Side-chain changes in a minibinder against a DUF4142 domain-containing protein

A helical surface that mixes aliphatic side chains with charges of both signs poses a double problem: a binder must cover the nonpolar patches without stranding the polar groups beside them. Here that surface belongs to a DUF4142 domain-containing protein from Pirellulaceae, and the binder has 67 residues. All structures and outcomes below are computed, and none comes from an experiment.

Target sequence: MYAVIALTAFLVSADYDAAIDKLAADPKTASHAHDTLSDAGTEAFPALLGRINDKTVIDNGLFHGATIHKPTIGRVSFEIIQYQIESAWPKGFRDHYALSEQNAAAWLKKHDGLSITQMRIRACADSIDSLSREIETGGITEFRLKNLSFLHDRLGKILDDAKQKQ

Starting binder: SEEELRRKAVEKLQELIEKLEGSDRSYLELVAEALEAGDLSYEVAVVVVGSRLGREVRERFERAIRS

Here is the predicted structure of the unmutated complex.
Amino acid sequence: MYAVIALTAFLVSADYDAAIDKLAADPKTASHAHDTLSDAGTEAFPALLGRINDKTVIDNGLFHGATIHKPTIGRVSFEIIQYQIESAWPKGFRDHYALSEQNAAAWLKKHDGLSITQMRIRACADSIDSLSREIETGGITEFRLKNLSFLHDRLGKILDDAKQKQ
Amino acid sequence: SEEELRRKAVEKLQELIEKLEGSDRSYLELVAEALEAGDLSYEVAVVVVGSRLGREVRERFERAIRS
Repeated sequence: MYAVIALTAFLVSADYDAAIDKLAADPKTASHAHDTLSDAGTEAFPALLGRINDKTVIDNGLFHGATIHKPTIGRVSFEIIQYQIESAWPKGFRDHYALSEQNAAAWLKKHDGLSITQMRIRACADSIDSLSREIETGGITEFRLKNLSFLHDRLGKILDDAKQKQ
Repeated sequence: SEEELRRKAVEKLQELIEKLEGSDRSYLELVAEALEAGDLSYEVAVVVVGSRLGREVRERFERAIRS
């Protein structure tokens, strides 16, 4: 049992490492690799975390922002993890993301054993706590209240979706 | 223990919920259900209560869990 499980986990990790390499390949291959990694949920996280510091430049016209940029494999690997856990946020609130390139390994280790849904709940709560502390020290603004309301609505939606699947 | 604190948090959160109406009540009922199911910890519940209902309510809620 344990030897078969360990071998299977190793083979799955090797498949994801190959997909990460393909992020820098031709656009069609890279797009399929990105989908594979994005659809794998937490299964791909160990391989993605192992590549966060990979400075290989991706020069295939994909994975850039509103202007043409050349991201690294490490940056894209982090973004795949972050999007799985906390998705897109309202503009201007990057300071309250639960995850960063610098903390991702420690954050995921701290929450080892949680399901993706449980990780999403925790990350959203971390953002709520961070923004609430900002309000306590810096005061109430319309922008801060709107974003706090968004975070609570998001948490409610995550919780409701989790309930529907049970 | 963590399990005892979680059960106490569910109990005290339900007492809070009984005093609420509208969207606040519906939202915290989801939190209580997730807390009871083990999908979130009592610490997360304290954060959410404080953010939604204010610091004074959070402090009373947190104190009630630990008593």

The binder initially meets the target through helix 2, helix 3 and the loop between them. Each step modifies the incumbent, the best design so far, and is judged against it. All changes are to the binder, and every residue numbered above 100 is the target's.

1. The pair p.Leu30Ile and p.Val48Thr makes the modelled interface deteriorate sharply. In the incumbent, Leu30 of helix 2 rests against target Leu159 and Asp160, while Val48 of helix 3 grazes His152 and Leu155. The variant cannot be placed reliably, so its contacts are unknown. Both new residues are β-branched, and threonine brings a hydroxyl near a leucine, but either change could be responsible.

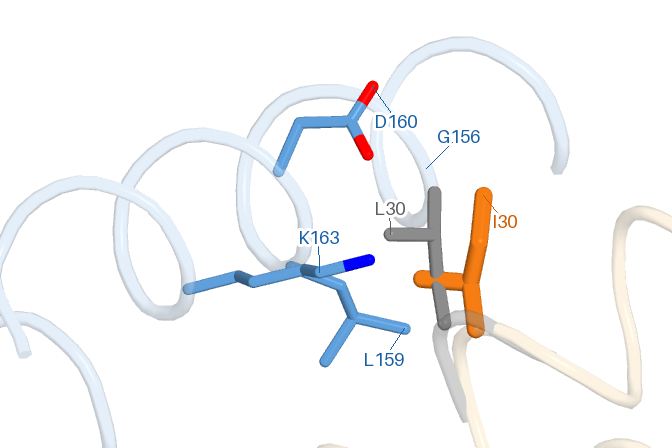
The p.Leu30Ile change near target Gly156, Leu159, Asp160 and Lys163, with the old side chain gray, the new one orange and target residues blue. In every panel, a dashed line is a polar contact in that particular model; some don't hold up in repeat predictions, and the text doesn't count them.

2. With p.Asp39Pro and p.Ser51Thr, the modelled interface deteriorates, and no dependable binding arrangement emerges. The incumbent's loop residue Asp39 hydrogen-bonds to target Gln166, and Ser51 of helix 3 to Ser132 and His152. Proline removes the carboxylate and constrains the loop; threonine keeps the hydroxyl but adds a methyl group that may crowd it. Their effects are not separated.

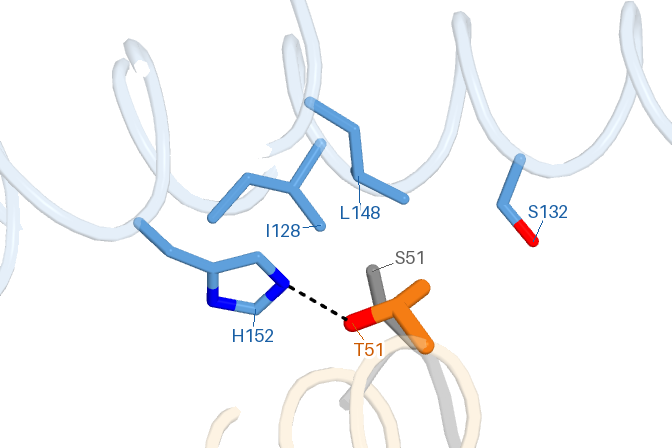
The p.Ser51Thr change beside target Ile128, Ser132, Leu148 and His152.

3. Combining p.Ala34Met with p.Arg52Gln brings a large deterioration in the modelled interface. Ala34 of helix 2 lies just within reach of target Leu159, and Arg52 of helix 3 leans against His152. Methionine may need more room than is available, or glutamine may cover the histidine less well. The variant's position is too uncertain to tell.

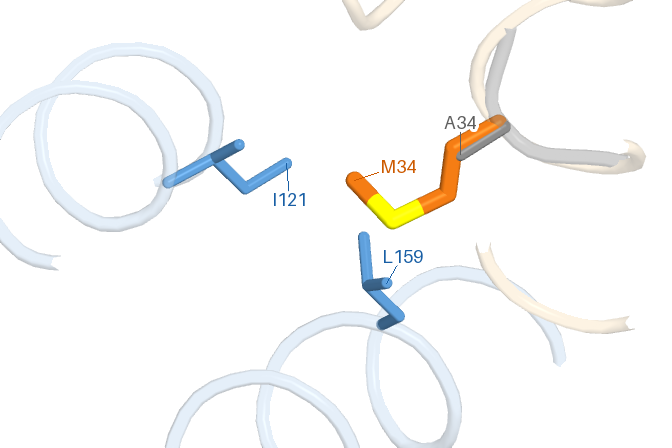
The p.Ala34Met change near target Ile121 and Leu159, with the variant overlaid on the incumbent's pose.

4. After p.Tyr27Trp and p.Val47Lys, the modelled interface deteriorates greatly. Tyr27 of helix 2 hydrogen-bonds to target His152 and lies across His152, Leu155 and Gly156, while Val47 of helix 3 contacts Asp129. Tryptophan is bulkier than tyrosine and lacks its hydroxyl, and lysine introduces a long, charged chain. No trustworthy placement is found, and this step alone cannot assign the loss.

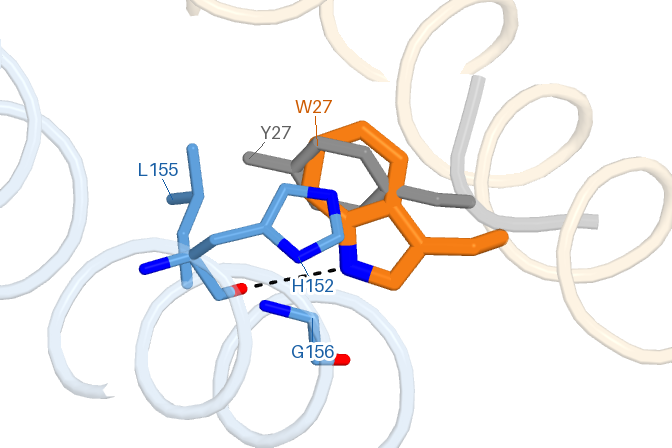
The p.Tyr27Trp change beside target His152, Leu155 and Gly156.

5. Introducing p.Tyr27Leu and p.Leu40Arg also causes a steep deterioration, leaving the modelled interface ill defined. Leucine offers neither the ring nor the hydroxyl with which Tyr27 engages target His152. In the loop, arginine puts a charge where Leu40 makes a nonpolar contact with target Ile121. Either is a plausible cause.

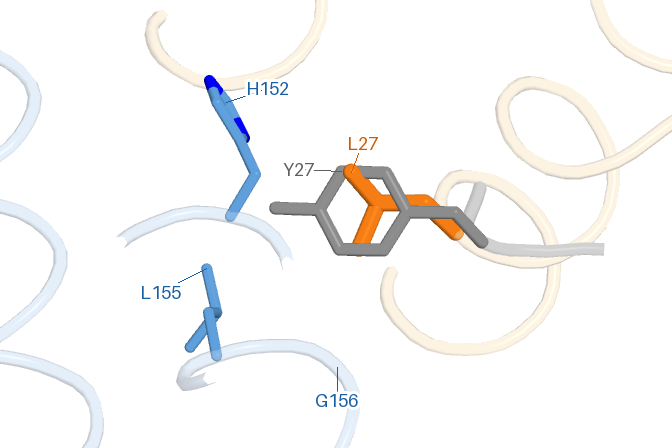
The p.Tyr27Leu change near target His152, Leu155 and Gly156, with the variant overlaid on the incumbent's pose.

6. On its own, p.Ser51Arg makes the modelled interface deteriorate severely. The hydrogen bonds from Ser51 to target Ser132 and His152 have no identifiable replacement, because the variant finds no reliable position. A serine that reaches both partners presumably sits close to the target, leaving little space for arginine. Tight spacing would also fit the threonine result in step 2.

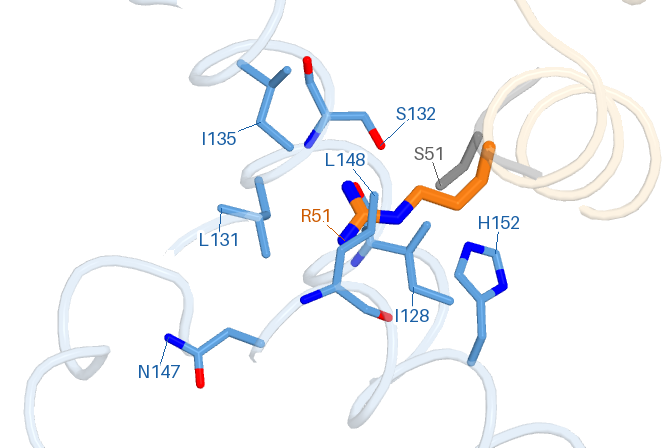
The p.Ser51Arg change among target Ile128, Leu131, Ser132, Ile135, Asn147, Leu148 and His152, with the variant overlaid on the incumbent's pose.

7. The change p.Glu18Ala leaves the modelled interface essentially unchanged. Position 18 is in helix 1, and neither residue makes a persistent contact with the target. Removing a charge this far from the site appears to matter little, and the change is not kept.

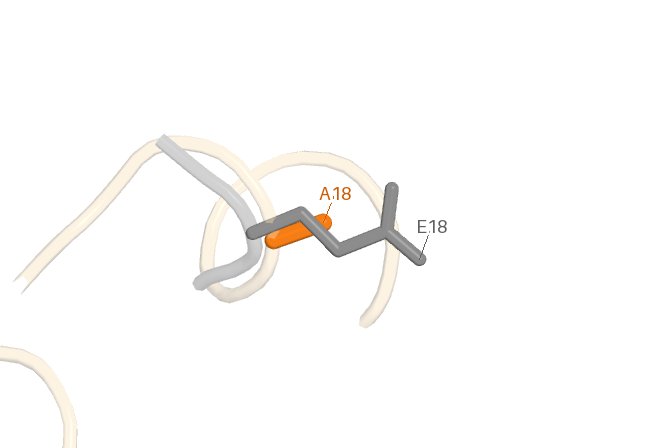
The p.Glu18Ala change, with no target residue near enough to be drawn.

8. With p.Val47Lys alone, the modelled interface holds about level. Lysine preserves the valine's contact with target Asp129 and adds a salt bridge to it, but also approaches the like-charged Arg133. Elsewhere, binder Val48 gains contact with Leu155 while Val44 loses Ala125. These gains and losses may cancel, and the starting design remains the incumbent. Since lysine is tolerated, p.Tyr27Trp becomes the likelier cause of the loss in step 4.

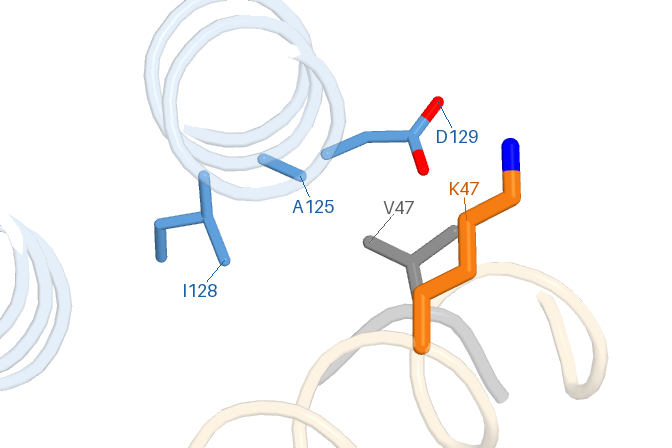
The p.Val47Lys change beside target Ala125, Ile128 and Asp129.

9. The modelled interface deteriorates when p.Glu33Asp accompanies p.Ser51Thr. Glu33 of helix 2 lies against target Lys163 and forms a salt bridge with it; aspartate keeps that charge on a shorter chain. Threonine again adds bulk where Ser51 bonds to Ser132 and His152. The variant has no credible placement to inspect, but the similar result in step 2 casts suspicion on the shared threonine.

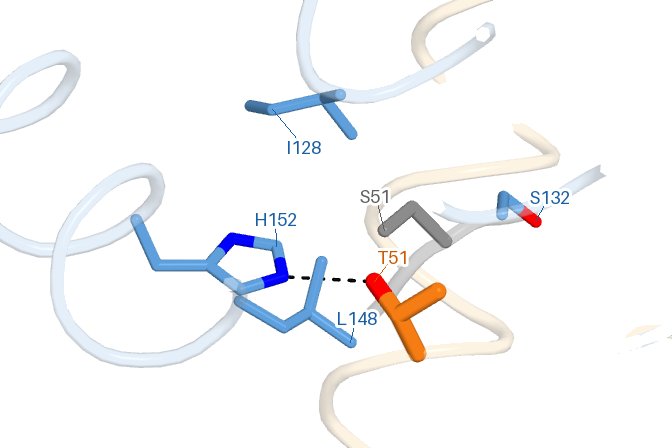
The p.Ser51Thr change, with target Ile128, Ser132, Leu148 and His152 around it.

10. The single change p.Tyr27Phe produces a large deterioration in the modelled interface. Phenylalanine retains the ring that covers target His152, Leu155 and Gly156 and lacks only the hydroxyl, yet the binder can no longer be positioned with confidence. The hydrogen bond to His152 therefore seems important. Tryptophan and leucine, tried earlier, lack this hydroxyl too.

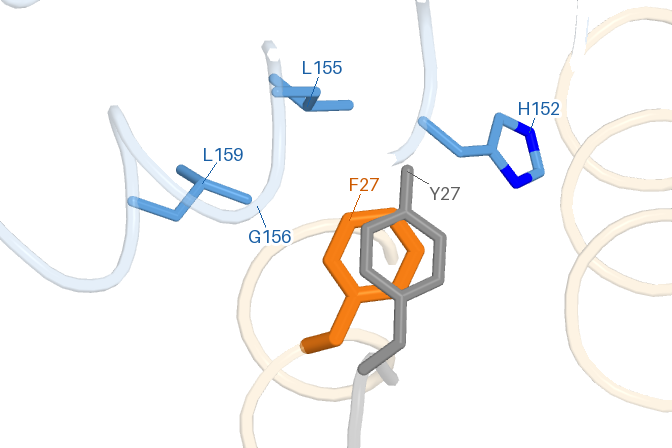
The p.Tyr27Phe change beside target His152, Leu155, Gly156 and Leu159.

11. With p.Ala37Ser and p.Glu56Ser, the modelled interface improves. Ala37, at the end of helix 2, only brushes target Gln166, and its replacement makes no lasting contact. Position 56 in helix 4 has no regular target partner before or after. Binder Leu40 does gain a nonpolar contact with Leu159, perhaps through a small shift of the loop, but neither serine explains the gain directly. Both are carried forward in the new incumbent.

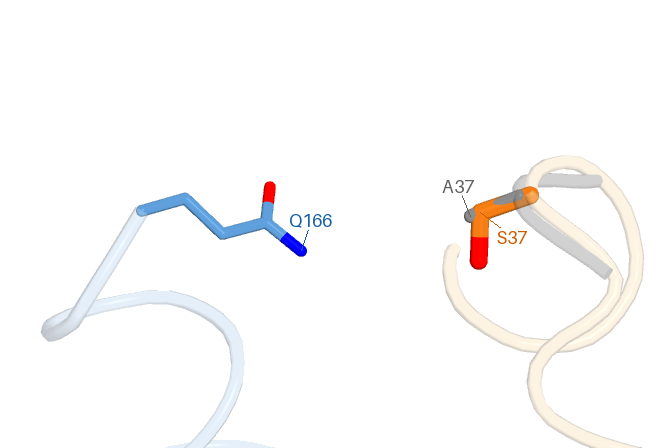
The p.Ala37Ser change near target Gln166.

12. Applied by itself, p.Glu33Asp improves the modelled interface greatly. Aspartate lies against target Lys163 and forms a salt bridge with it, just as glutamate does, so the contacts do not account for the size of the gain. A shorter chain may hold the ion pair with less freedom, though this is conjecture. The change is kept. It points further to threonine as the liability in step 9, although the background now differs.

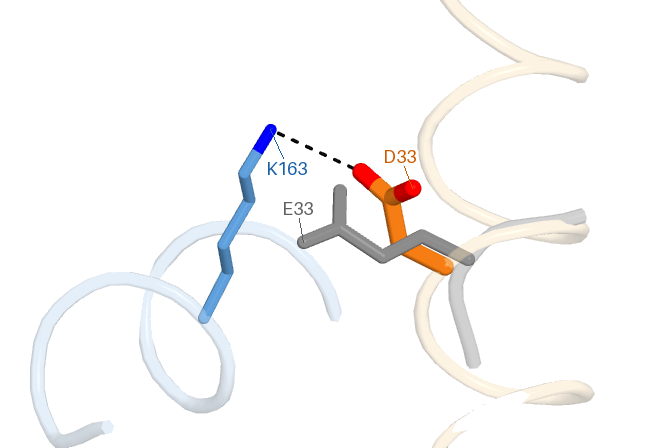
The p.Glu33Asp change beside target Lys163.

13. A large deterioration of the modelled interface follows p.Tyr27Ile and p.Asp39Thr. Isoleucine cannot reproduce the hydrogen bond from Tyr27 to target His152, and threonine may not maintain those that Asp39 now makes to Gln118 and Gln166. The variant's placement is unresolved. Given step 10, losing tyrosine could suffice, so little is learned about threonine at position 39.

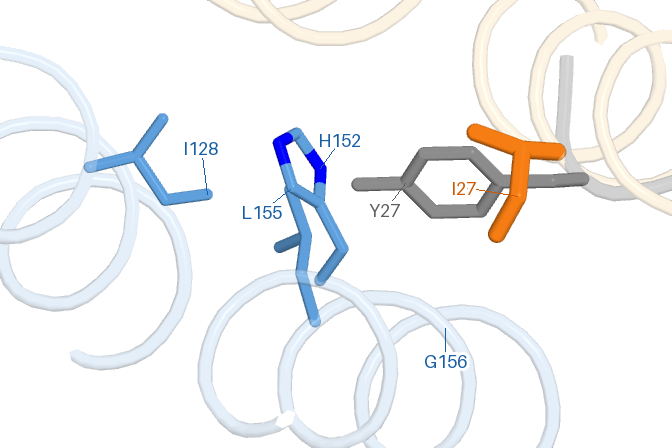
The p.Tyr27Ile change near target Ile128, His152, Leu155 and Gly156, with the variant overlaid on the incumbent's pose.

14. Together, p.Asp39Ile and p.Val47Ile improve the modelled interface. Position 39 trades its hydrogen bonds to target Gln118 and Gln166 for a nonpolar contact with Ile121, while Ile47 reaches beyond Asp129 to Ala125 and Ile128. Binder Arg58 in helix 4 gains a salt bridge with Asp129. Meanwhile, Val44 loses contact with Arg122, and Asp33 no longer nestles against Lys163, though their salt bridge persists. Broader nonpolar coverage plausibly drives the gain, but neither isoleucine is tested alone. Both enter the incumbent.

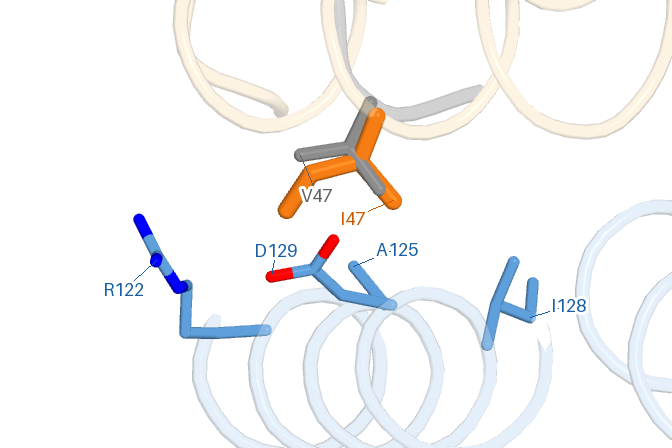
The p.Val47Ile change beside target Arg122, Ala125, Ile128 and Asp129.

15. Under p.Asp33Arg and p.Ala34Phe, the modelled interface deteriorates sharply. Arg33 lies against target Lys163, replacing a salt bridge with a pair of like charges. Phe34 touches Leu159, Ala162 and Lys163, far more surface than alanine reaches, but binder Leu30 loses contact with Gly156. Repulsion is a natural explanation, although the ring may also wedge helix 2 away, and the methionine variant in step 3 likewise fares poorly. Neither change is kept.

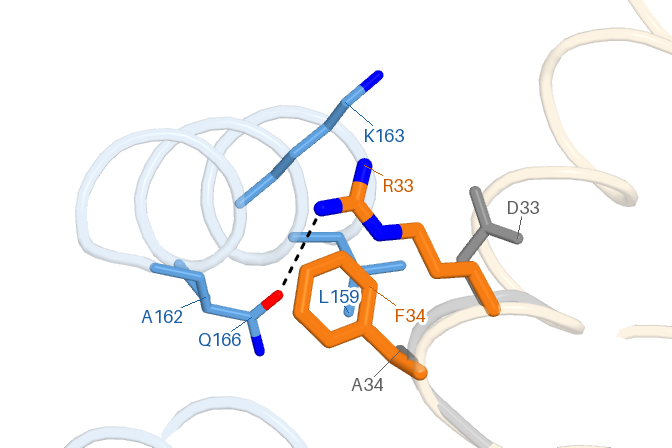
The p.Asp33Arg and p.Ala34Phe changes near target Leu159, Ala162, Lys163 and Gln166.

16. The changes p.Tyr27Asp and p.Ile39Tyr make the modelled interface deteriorate heavily. The binder adopts a different pose, giving up the contacts of Tyr27 with target His152 and Gly156 and of Ile39 with Ile121. Instead, Asp27 touches Ile140 and hydrogen-bonds to its backbone, while Tyr39 meets Leu145 and Lys146 and makes a backbone hydrogen bond with Ser149. Loss of Tyr27 may again release the original arrangement, though the change at position 39 could contribute.

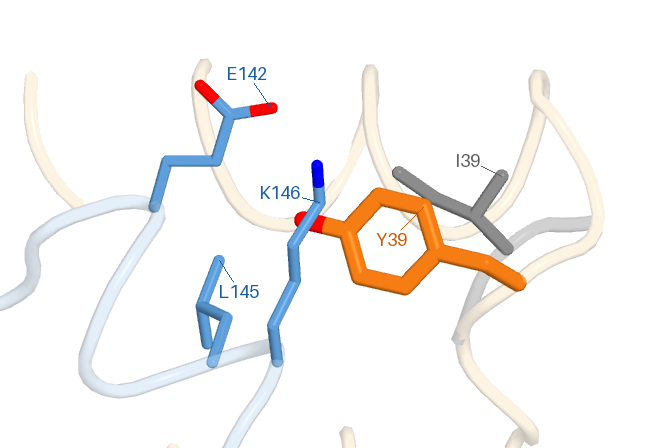
The p.Ile39Tyr change near target Glu142, Leu145 and Lys146, with the incumbent overlaid on the variant's pose.

17. With p.Ser41Val and p.Glu43Gly, the modelled interface shows no clear change. Loop residue Ser41 and helix 3 residue Glu43 each skim target Arg122. Valine makes fuller contact with that arginine, glycine makes no consistent contact, and the salt bridge between binder Arg58 and Asp129 disappears. The added packing may offset the losses, and the incumbent stays.

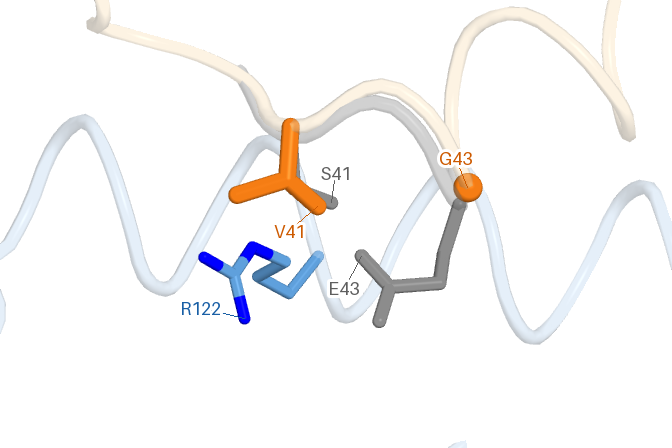
The p.Ser41Val and p.Glu43Gly changes near target Arg122.

The best design overall is that of step 14, carrying p.Glu33Asp, p.Ala37Ser, p.Asp39Ile, p.Val47Ile and p.Glu56Ser. Its modelled interface is much improved over the start and is predicted with confidence.

Final binder: SEEELRRKAVEKLQELIEKLEGSDRSYLELVADALESGILSYEVAVIVVGSRLGRSVRERFERAIRS

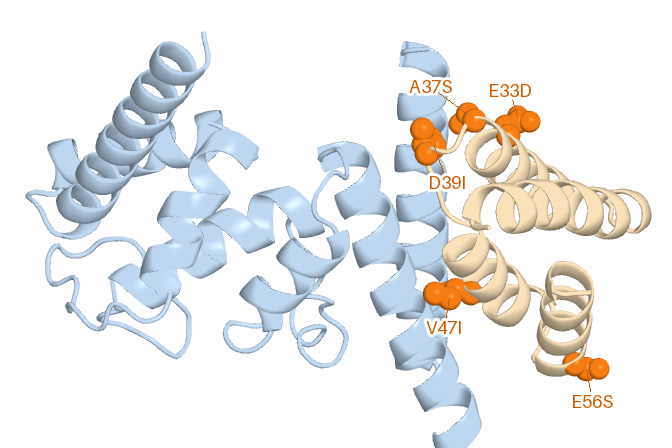
The whole final complex, with the target pale blue, the binder pale orange and side chains that differ from the start as orange spheres.

The predictions favor a binder that engages target His152 through two hydroxyl groups: that of Tyr27, whose ring also covers Gly156, and that of the small Ser51, which also bonds to Ser132. Binder Arg52 rests against the same histidine. Every variant replacing Tyr27 or Ser51 fares worse, with phenylalanine at 27 and arginine at 51 each sufficient alone.

Around this polar center, the models favor aliphatic side chains: Leu30, Val31 and Leu40 against target Leu159, Ile39 and Leu40 against Ile121, Val44 against Ala125, and Ile47 across Ala125, Ile128 and Asp129. Opposite Lys163 they prefer an acid at position 33, aspartate over glutamate. Positive charge near Asp129 appears optional, perhaps because Arg133 lies alongside: Lys47 brings no net gain, and a variant lacking the Arg58 salt bridge holds level. On the weaker evidence of paired changes, the predictions argue against positive charge at binder positions 33 and 40 and against bulk at position 34.